The starting design is a nanobody directed at protein-L-isoaspartate O-methyltransferase from Alphaproteobacteria. It sits against the target using CDR2 and CDR3. Everything said here about structures and outcomes comes from computed predictions, with nothing measured.

Target sequence: MDYDFQRKNMVDCQLKPNKVVDEKIIEAFLNVPREIFVNKNKISQSYIDDTLNLNKNRYLINPMIIAKMIQALNIKENHTILTLGSGIGYTSIILSHLCNTVIGIESIKSFYDFSSDILAQLDVNNVVIIKEKIENGYPDQQPYDSIIIEGGVNKVPLEILNQLSENGSLVAIEIDKNNIGKAVLYNNHKSGLIKNYLFDAYIPLFDGFKNKVLFEL

Starting nanobody: EVQLLESGGGLVQAGDSLRLSCAASGRNFSTAAMGWFRQAPGKEREFVAAIRGISRGTYYADSVKGRFTISRDNAKNTVYLQMNSLKPEDTAIYYCAANNGIVYLELDLEDTYDYWGQGTQVTVSS

Here is the predicted structure of the unmutated complex.
Amino acid sequence: MDYDFQRKNMVDCQLKPNKVVDEKIIEAFLNVPREIFVNKNKISQSYIDDTLNLNKNRYLINPMIIAKMIQALNIKENHTILTLGSGIGYTSIILSHLCNTVIGIESIKSFYDFSSDILAQLDVNNVVIIKEKIENGYPDQQPYDSIIIEGGVNKVPLEILNQLSENGSLVAIEIDKNNIGKAVLYNNHKSGLIKNYLFDAYIPLFDGFKNKVLFEL
Amino acid sequence: EVQLLESGGGLVQAGDSLRLSCAASGRNFSTAAMGWFRQAPGKEREFVAAIRGISRGTYYADSVKGRFTISRDNAKNTVYLQMNSLKPEDTAIYYCAANNGIVYLELDLEDTYDYWGQGTQVTVSS
Repeated sequence: MDYDFQRKNMVDCQLKPNKVVDEKIIEAFLNVPREIFVNKNKISQSYIDDTLNLNKNRYLINPMIIAKMIQALNIKENHTILTLGSGIGYTSIILSHLCNTVIGIESIKSFYDFSSDILAQLDVNNVVIIKEKIENGYPDQQPYDSIIIEGGVNKVPLEILNQLSENGSLVAIEIDKNNIGKAVLYNNHKSGLIKNYLFDAYIPLFDGFKNKVLFEL
Repeated sequence: EVQLLESGGGLVQAGDSLRLSCAASGRNFSTAAMGWFRQAPGKEREFVAAIRGISRGTYYADSVKGRFTISRDNAKNTVYLQMNSLKPEDTAIYYCAANNGIVYLELDLEDTYDYWGQGTQVTVSS
């Protein structure tokens, strides 16, 4: 199976047609072998235009969705990025090509262990995965130039938004009571938080955010 | 030539403990996942335990969780299975397995392992 060809085809047929046009982002997706993040028995599905189930409510996000979320953040090389629910590390390693430092928060032991091994295997030096609860962000190293939530949420908690630097951005998929998902971008503007709709998208709800959403309004 | 050589099997009573060893030779497995599978008479081979090479993360089948412990000694190129509180249903041939260094998310699938031992018999009498 020629995965280099399939990866190029993912960029040409999934990303570019959906307005992922930033050359640095395209190059990052070409440089990260998505197939190593997929179990051997599912490896032929690595580059499908869909979200892959990893186990119990965790997912390898659709390439087009995650690429559009990353592009919306307008990441710069000197930026520090927080990822919440870093999972198996695919998004974190994509981001490592775009910025100075990635801090990833993952609560599931098996995903944390896997991502630690894969970072070492790929010799990725600017990503740190931390095993912690995801619903509080990571205040110890705030502020962040960008925050990405790697799963669906009902609403992004203000506590996490307050960890953004001035002019920092957070991207997430917000899921309403009817299971309708929208990608949204929060910008920490000097005059206040600004929220913008980006595109329609669905990712199943994160277990870690379900209970917290009830009282953050 | 790569070889995995299991040892430490035998006949024991219910409630007893055993420690299995798997000595690997022919290459260094310090960064590779290693694991144990077992096959009872008339049954398909099933996952028991695995350990990652770099992070040393451990994984267990539900039927053995809390009773069995997998560990490794990379200086000896060896993986161990400490089996406590043994039950008659633990009776099986136990196989050591190692992969070729590729990092997989799920380590309970036989297809993720490239090298296999010949197995060692564990028999637990009631």

Residues are numbered sequentially along each chain, without an antibody numbering scheme. In CDR2, Arg52, Ile54, Ser55 and Tyr59 lie along a target helix bearing Ser110, Asp113, Phe114, Asp117 and Ala120. In CDR3, Val103 rests on the same helix and Leu105 meets a hydrophobic patch, while Tyr104, Glu106 and Asp111 reach the target loop at Asn39 and Lys40. Each trial makes one mutation in the running best, initially this design.

Q: What does Gly57→Ser do in CDR2?

A: It is predicted to be severely damaging. Gly57 only grazes the target's Lys109 and Asp113, yet with serine the nanobody has no reliable modelled placement. Those faint contacts do not explain the loss; perhaps the loop needs a backbone shape that glycine adopts most easily. The starting design stays.

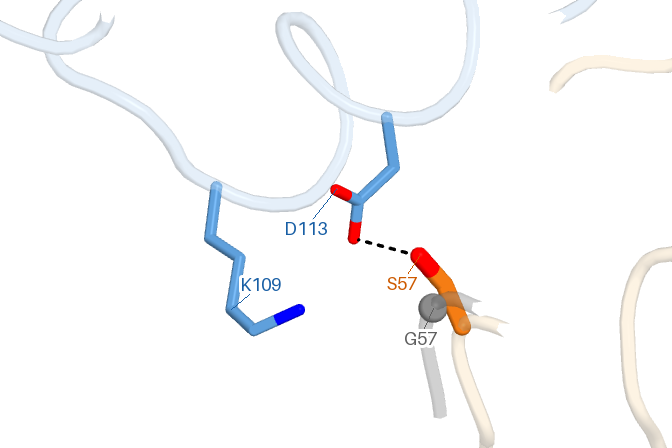
Gly57→Ser near target Lys109 and Asp113, with close-ups showing the old side chain in gray, the new one in orange and target residues in blue. Each close-up shows one of several predicted models, with close polar atoms joined by dashes; only those that persist from model to model count as bonds in the text.

Q: How does Glu106→Gly fare in CDR3?

A: The modelled interface improves. Glu106 lies against the target's Asn39 and hydrogen-bonds to it through both side chain and backbone. Glycine keeps only the backbone bond, but contacts appear elsewhere: binder Ile54 meets target Asp117, binder Leu109 meets Asn39, and binder Asp114 forms a salt bridge with target Lys40. Removing the side chain may let CDR3 settle more comfortably. Gly106 is carried forward.

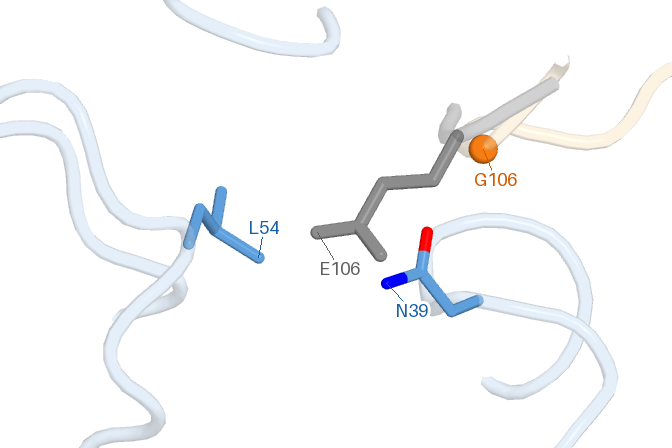
Glu106→Gly with target Asn39 and Leu54.

Q: What follows from Thr58→Val in CDR2?

A: This mutation is predicted to be tolerated, with no real change. Both residues hydrogen-bond to the target's Lys109 through their backbone, which probably explains why trading a hydroxyl for a methyl matters little. The running best keeps Thr58.

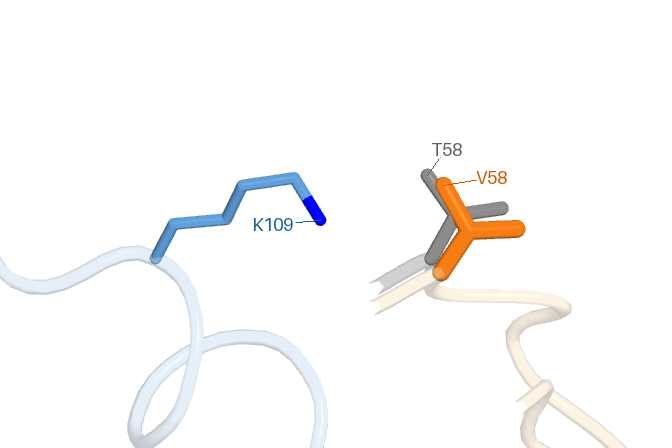
Thr58→Val beside target Lys109.

Q: And Val103→Ile in CDR3?

A: The modelled interface deteriorates. Isoleucine covers the same target residues as valine, Phe114, Asp117, Ile118 and Gln121, but the backbone hydrogen bond to Gln121 disappears. The extra carbon may push the loop out of bonding position, and new packing of binder Tyr59 on target Asp113 does not compensate. Val103 stays.

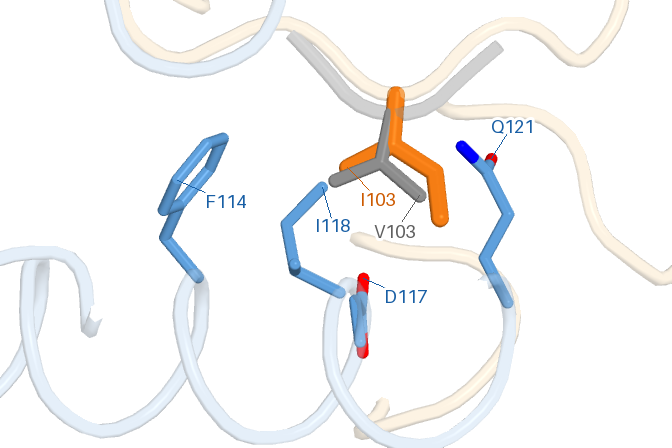
Val103→Ile against target Phe114, Asp117, Ile118 and Gln121.

Q: What happens with Ile102→Gln in CDR3?

A: It is predicted to be highly advantageous. Isoleucine merely brushes the target's Gln121, whereas glutamine hydrogen-bonds to it and also rests against target Ile36. A flexible chain ending in an amide seems well suited to a spot offering both a nonpolar surface and a polar partner. Gln102 joins Gly106 in the running best.

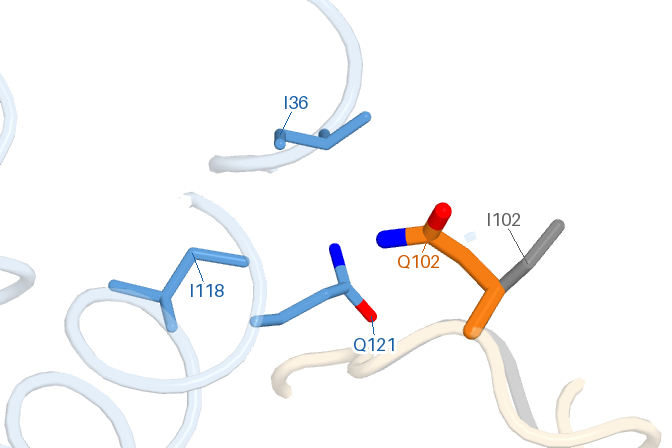
Ile102→Gln with target Ile36, Ile118 and Gln121.

Q: What is the effect of Gly106→Ser in CDR3?

A: The mutation is predicted to be harmful. Serine keeps the backbone bond to target Asn39 and adds a side-chain bond, while binder Ser55 gains one to the backbone of target Asp113. However, binder Ile54, Leu109 and Asp111 lose their packing on target Asp117, Asn39 and Asn41, respectively. Both serine and glutamate bond to Asn39 and both trail glycine, suggesting that room or backbone freedom matters more here. Gly106 stays.

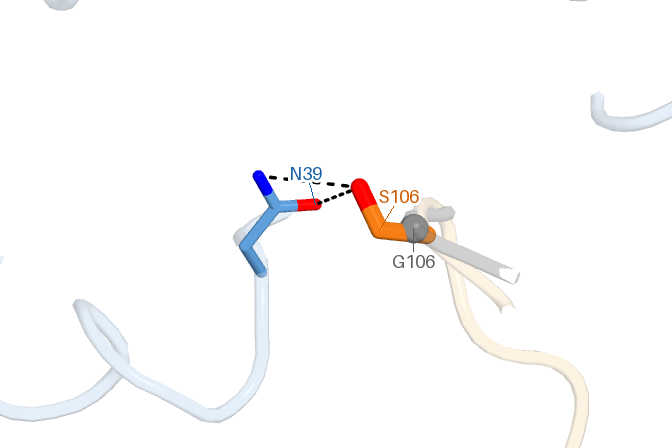
Gly106→Ser beside target Asn39.

Q: How does Gln102→Tyr compare in CDR3?

A: The modelled interface deteriorates. Tyrosine gives up the packing on target Ile36 and the hydrogen bond to Gln121, which it hardly reaches, although binder Leu105 picks up contact with target Asn39. The rigid ring probably cannot place its hydroxyl where glutamine puts its amide. Gln102 is retained.

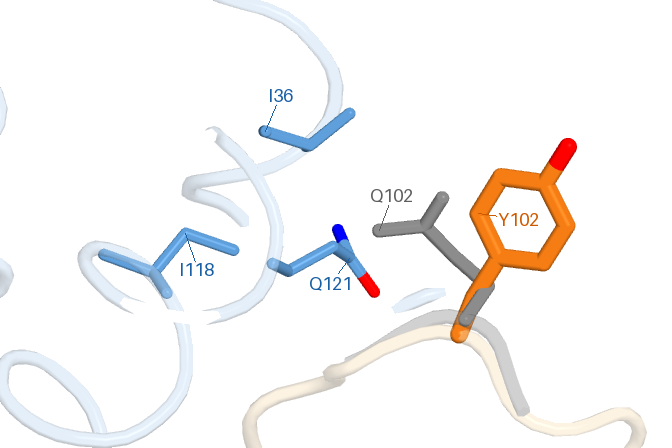
Gln102→Tyr with target Ile36, Ile118 and Gln121.

Q: What comes of Tyr104→Phe in CDR3?

A: It is predicted to be harmless but brings no clear gain. Tyrosine lies against the target's Lys40 and Ile43; phenylalanine does too and adds Ile36, while binder Leu105 gains contact with target Val38 and Asn39. The hydroxyl appears dispensable, and the extra packing makes little difference. The running best is unchanged.

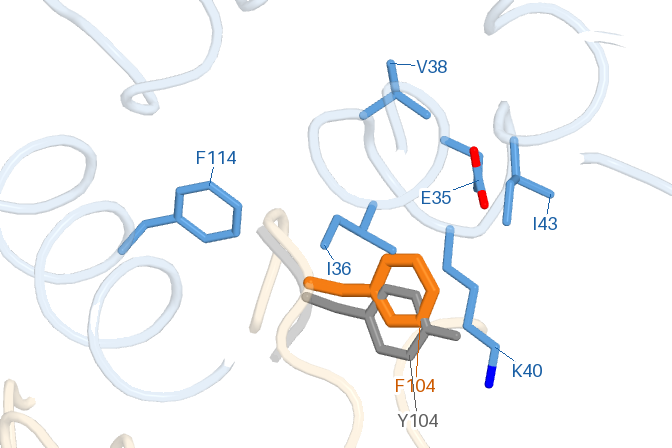
Tyr104→Phe among target Glu35, Ile36, Val38, Lys40, Ile43 and Phe114.

Q: What about Leu105→Val in CDR3?

A: This is predicted to be damaging. Leucine nestles against the target's Ile88, Phe111 and Phe114. Valine keeps Ile88 and Phe114 and touches Phe37, but loses Phe111. The shorter side chain probably fills this hydrophobic patch less well, so Leu105 stays.

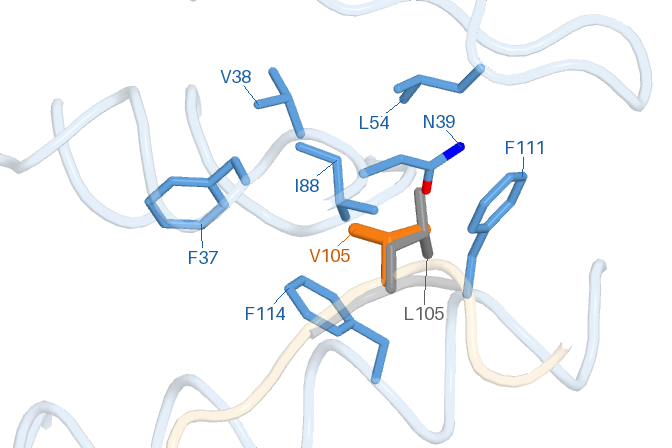
Leu105→Val with target Phe37, Val38, Asn39, Leu54, Ile88, Phe111 and Phe114.

Q: How does the design respond to Ile54→Tyr in CDR2?

A: The modelled interface holds about level. Isoleucine rests on the target's Asp117 and Ala120. Tyrosine keeps both, extends to Gln121 and adds a backbone hydrogen bond to Asp117. There is apparently room for a ring, though the contacts do not explain why these additions bring no benefit. Ile54 is kept.

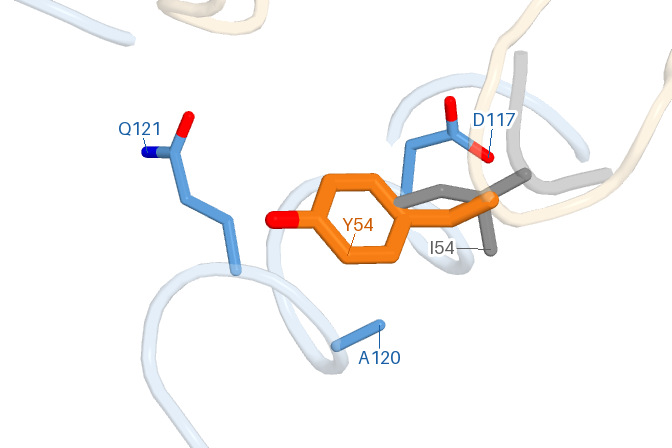
Ile54→Tyr against target Asp117, Ala120 and Gln121.

Q: Where does Gln102→Thr in CDR3 lead?

A: It is predicted to be harmful. Threonine only skims target Gln121, losing the hydrogen bond and the contact with Ile36, though binder Ser55 gains a bond to the backbone of target Asp113. Polarity alone seems insufficient: threonine is probably too short, and of the four residues tried here only glutamine engages both partners. Gln102 stays.

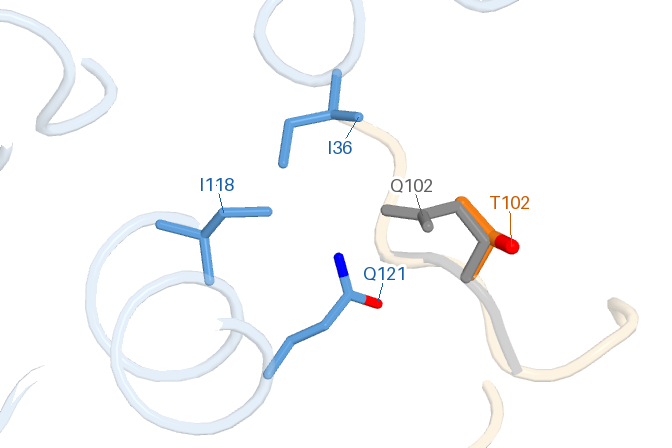
Gln102→Thr with target Ile36, Ile118 and Gln121.

Q: What does Ser55→Leu do in CDR2?

A: The modelled interface deteriorates sharply, leaving no dependable binding arrangement. Serine sits against target Asp113 and hydrogen-bonds to Asp117 through both backbone and side chain. Leucine lacks the hydroxyl and would likely crowd these acidic residues with a bulky nonpolar group. Ser55 remains.

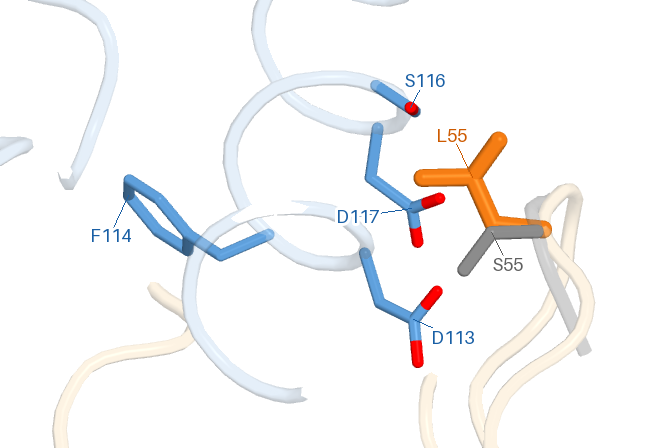
Ser55→Leu laid onto the earlier design's pose, with target Asp113, Phe114, Ser116 and Asp117.

Q: And Leu105→Lys in CDR3?

A: The mutation is predicted to be very damaging, and the nanobody can no longer be placed with confidence. Leucine's partners, target Ile88, Phe111 and Phe114, are all hydrophobic, and burying a charge among them would probably be costly. Together with the valine result, this suggests that both size and nonpolar character matter. Leu105 is kept.

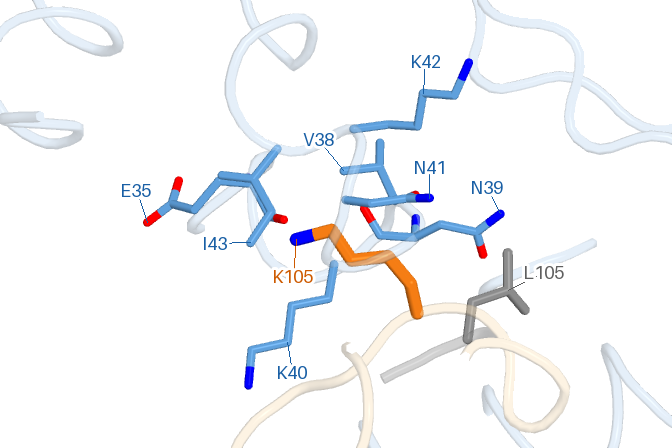
Leu105→Lys laid onto the earlier design's pose, with target Glu35, Val38, Asn39, Lys40, Asn41, Lys42 and Ile43.

Q: What results from Tyr59→Val in CDR2?

A: It is predicted to be tolerated, leaving the design about even. Tyrosine lies on target Ser110 and hydrogen-bonds to Asp113, whereas valine makes no lasting contact. Binder Thr58 also loses its bond to target Lys109 and binder Asp111 its packing on Asn41, while Ser55 gains a bond to the backbone of target Asp113. That so much can go suggests this edge contributes little. The running best keeps Tyr59.

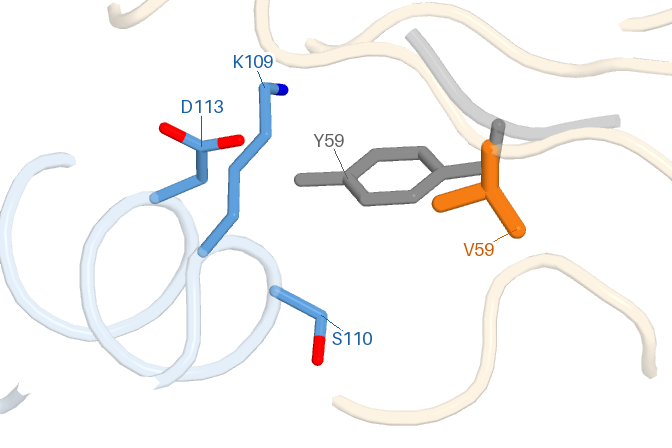
Tyr59→Val near target Lys109, Ser110 and Asp113.

Q: How does Tyr104→Arg fare in CDR3?

A: It is predicted to be helpful. Arginine gives up tyrosine's packing on target Lys40 and Ile43 and instead hydrogen-bonds to the backbone of Glu35. Binder Gly101 gains a backbone bond to target Gln121, and Leu105 gains contact with Val38. Since phenylalanine's added packing changed little, the benefit plausibly comes from the new hydrogen bonds, with arginine's long side chain reaching a backbone carbonyl. Arg104 is carried forward.

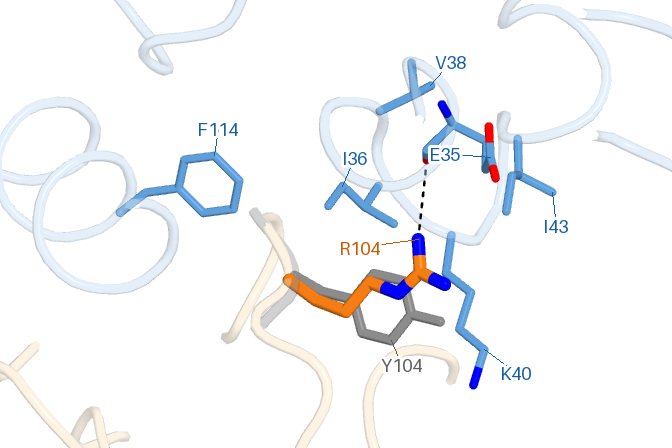
Tyr104→Arg among target Glu35, Ile36, Val38, Lys40, Ile43 and Phe114.

The best design overall combines Ile102→Gln, Tyr104→Arg and Glu106→Gly. It is predicted to be far better than the start, and its interface is modelled with confidence.

Final nanobody: EVQLLESGGGLVQAGDSLRLSCAASGRNFSTAAMGWFRQAPGKEREFVAAIRGISRGTYYADSVKGRFTISRDNAKNTVYLQMNSLKPEDTAIYYCAANNGQVRLGLDLEDTYDYWGQGTQVTVSS

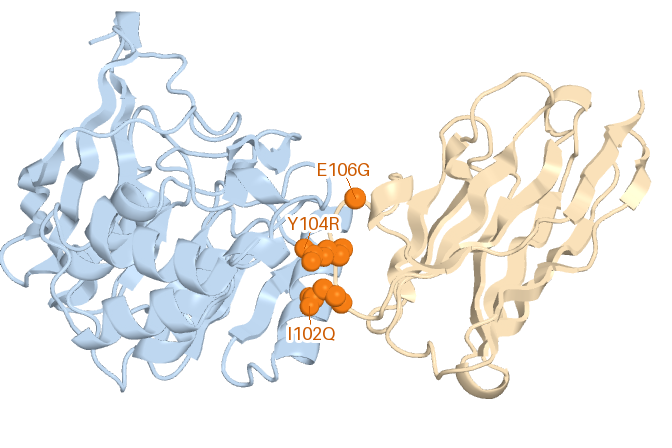
The whole final complex, with the target pale blue, the binder pale orange and side chains that differ from the start as orange spheres.

For this target, the predictions favor a CDR3 with a nonpolar core flanked by hydrogen bonds. Binder Val103 fits the helix around target Phe114 and Ile118, and Leu105 fills the patch formed by Val38, Ile88, Phe111 and Phe114. Beside them, the preferred residues are glutamine at 102 to reach target Ile36 and Gln121, arginine at 104 for the backbone of Glu35, and glycine at 106 next to Asn39. In CDR2, the models favor small, polar Ser55 against target Asp117 and glycine at 57, while binder positions 54, 58 and 59 each accept the substitution tried.

The predictions argue against extra bulk at 103, a shorter or charged residue at 105, a large nonpolar one at 55, and adding a side chain at 57 or 106, even when it offers another hydrogen bond.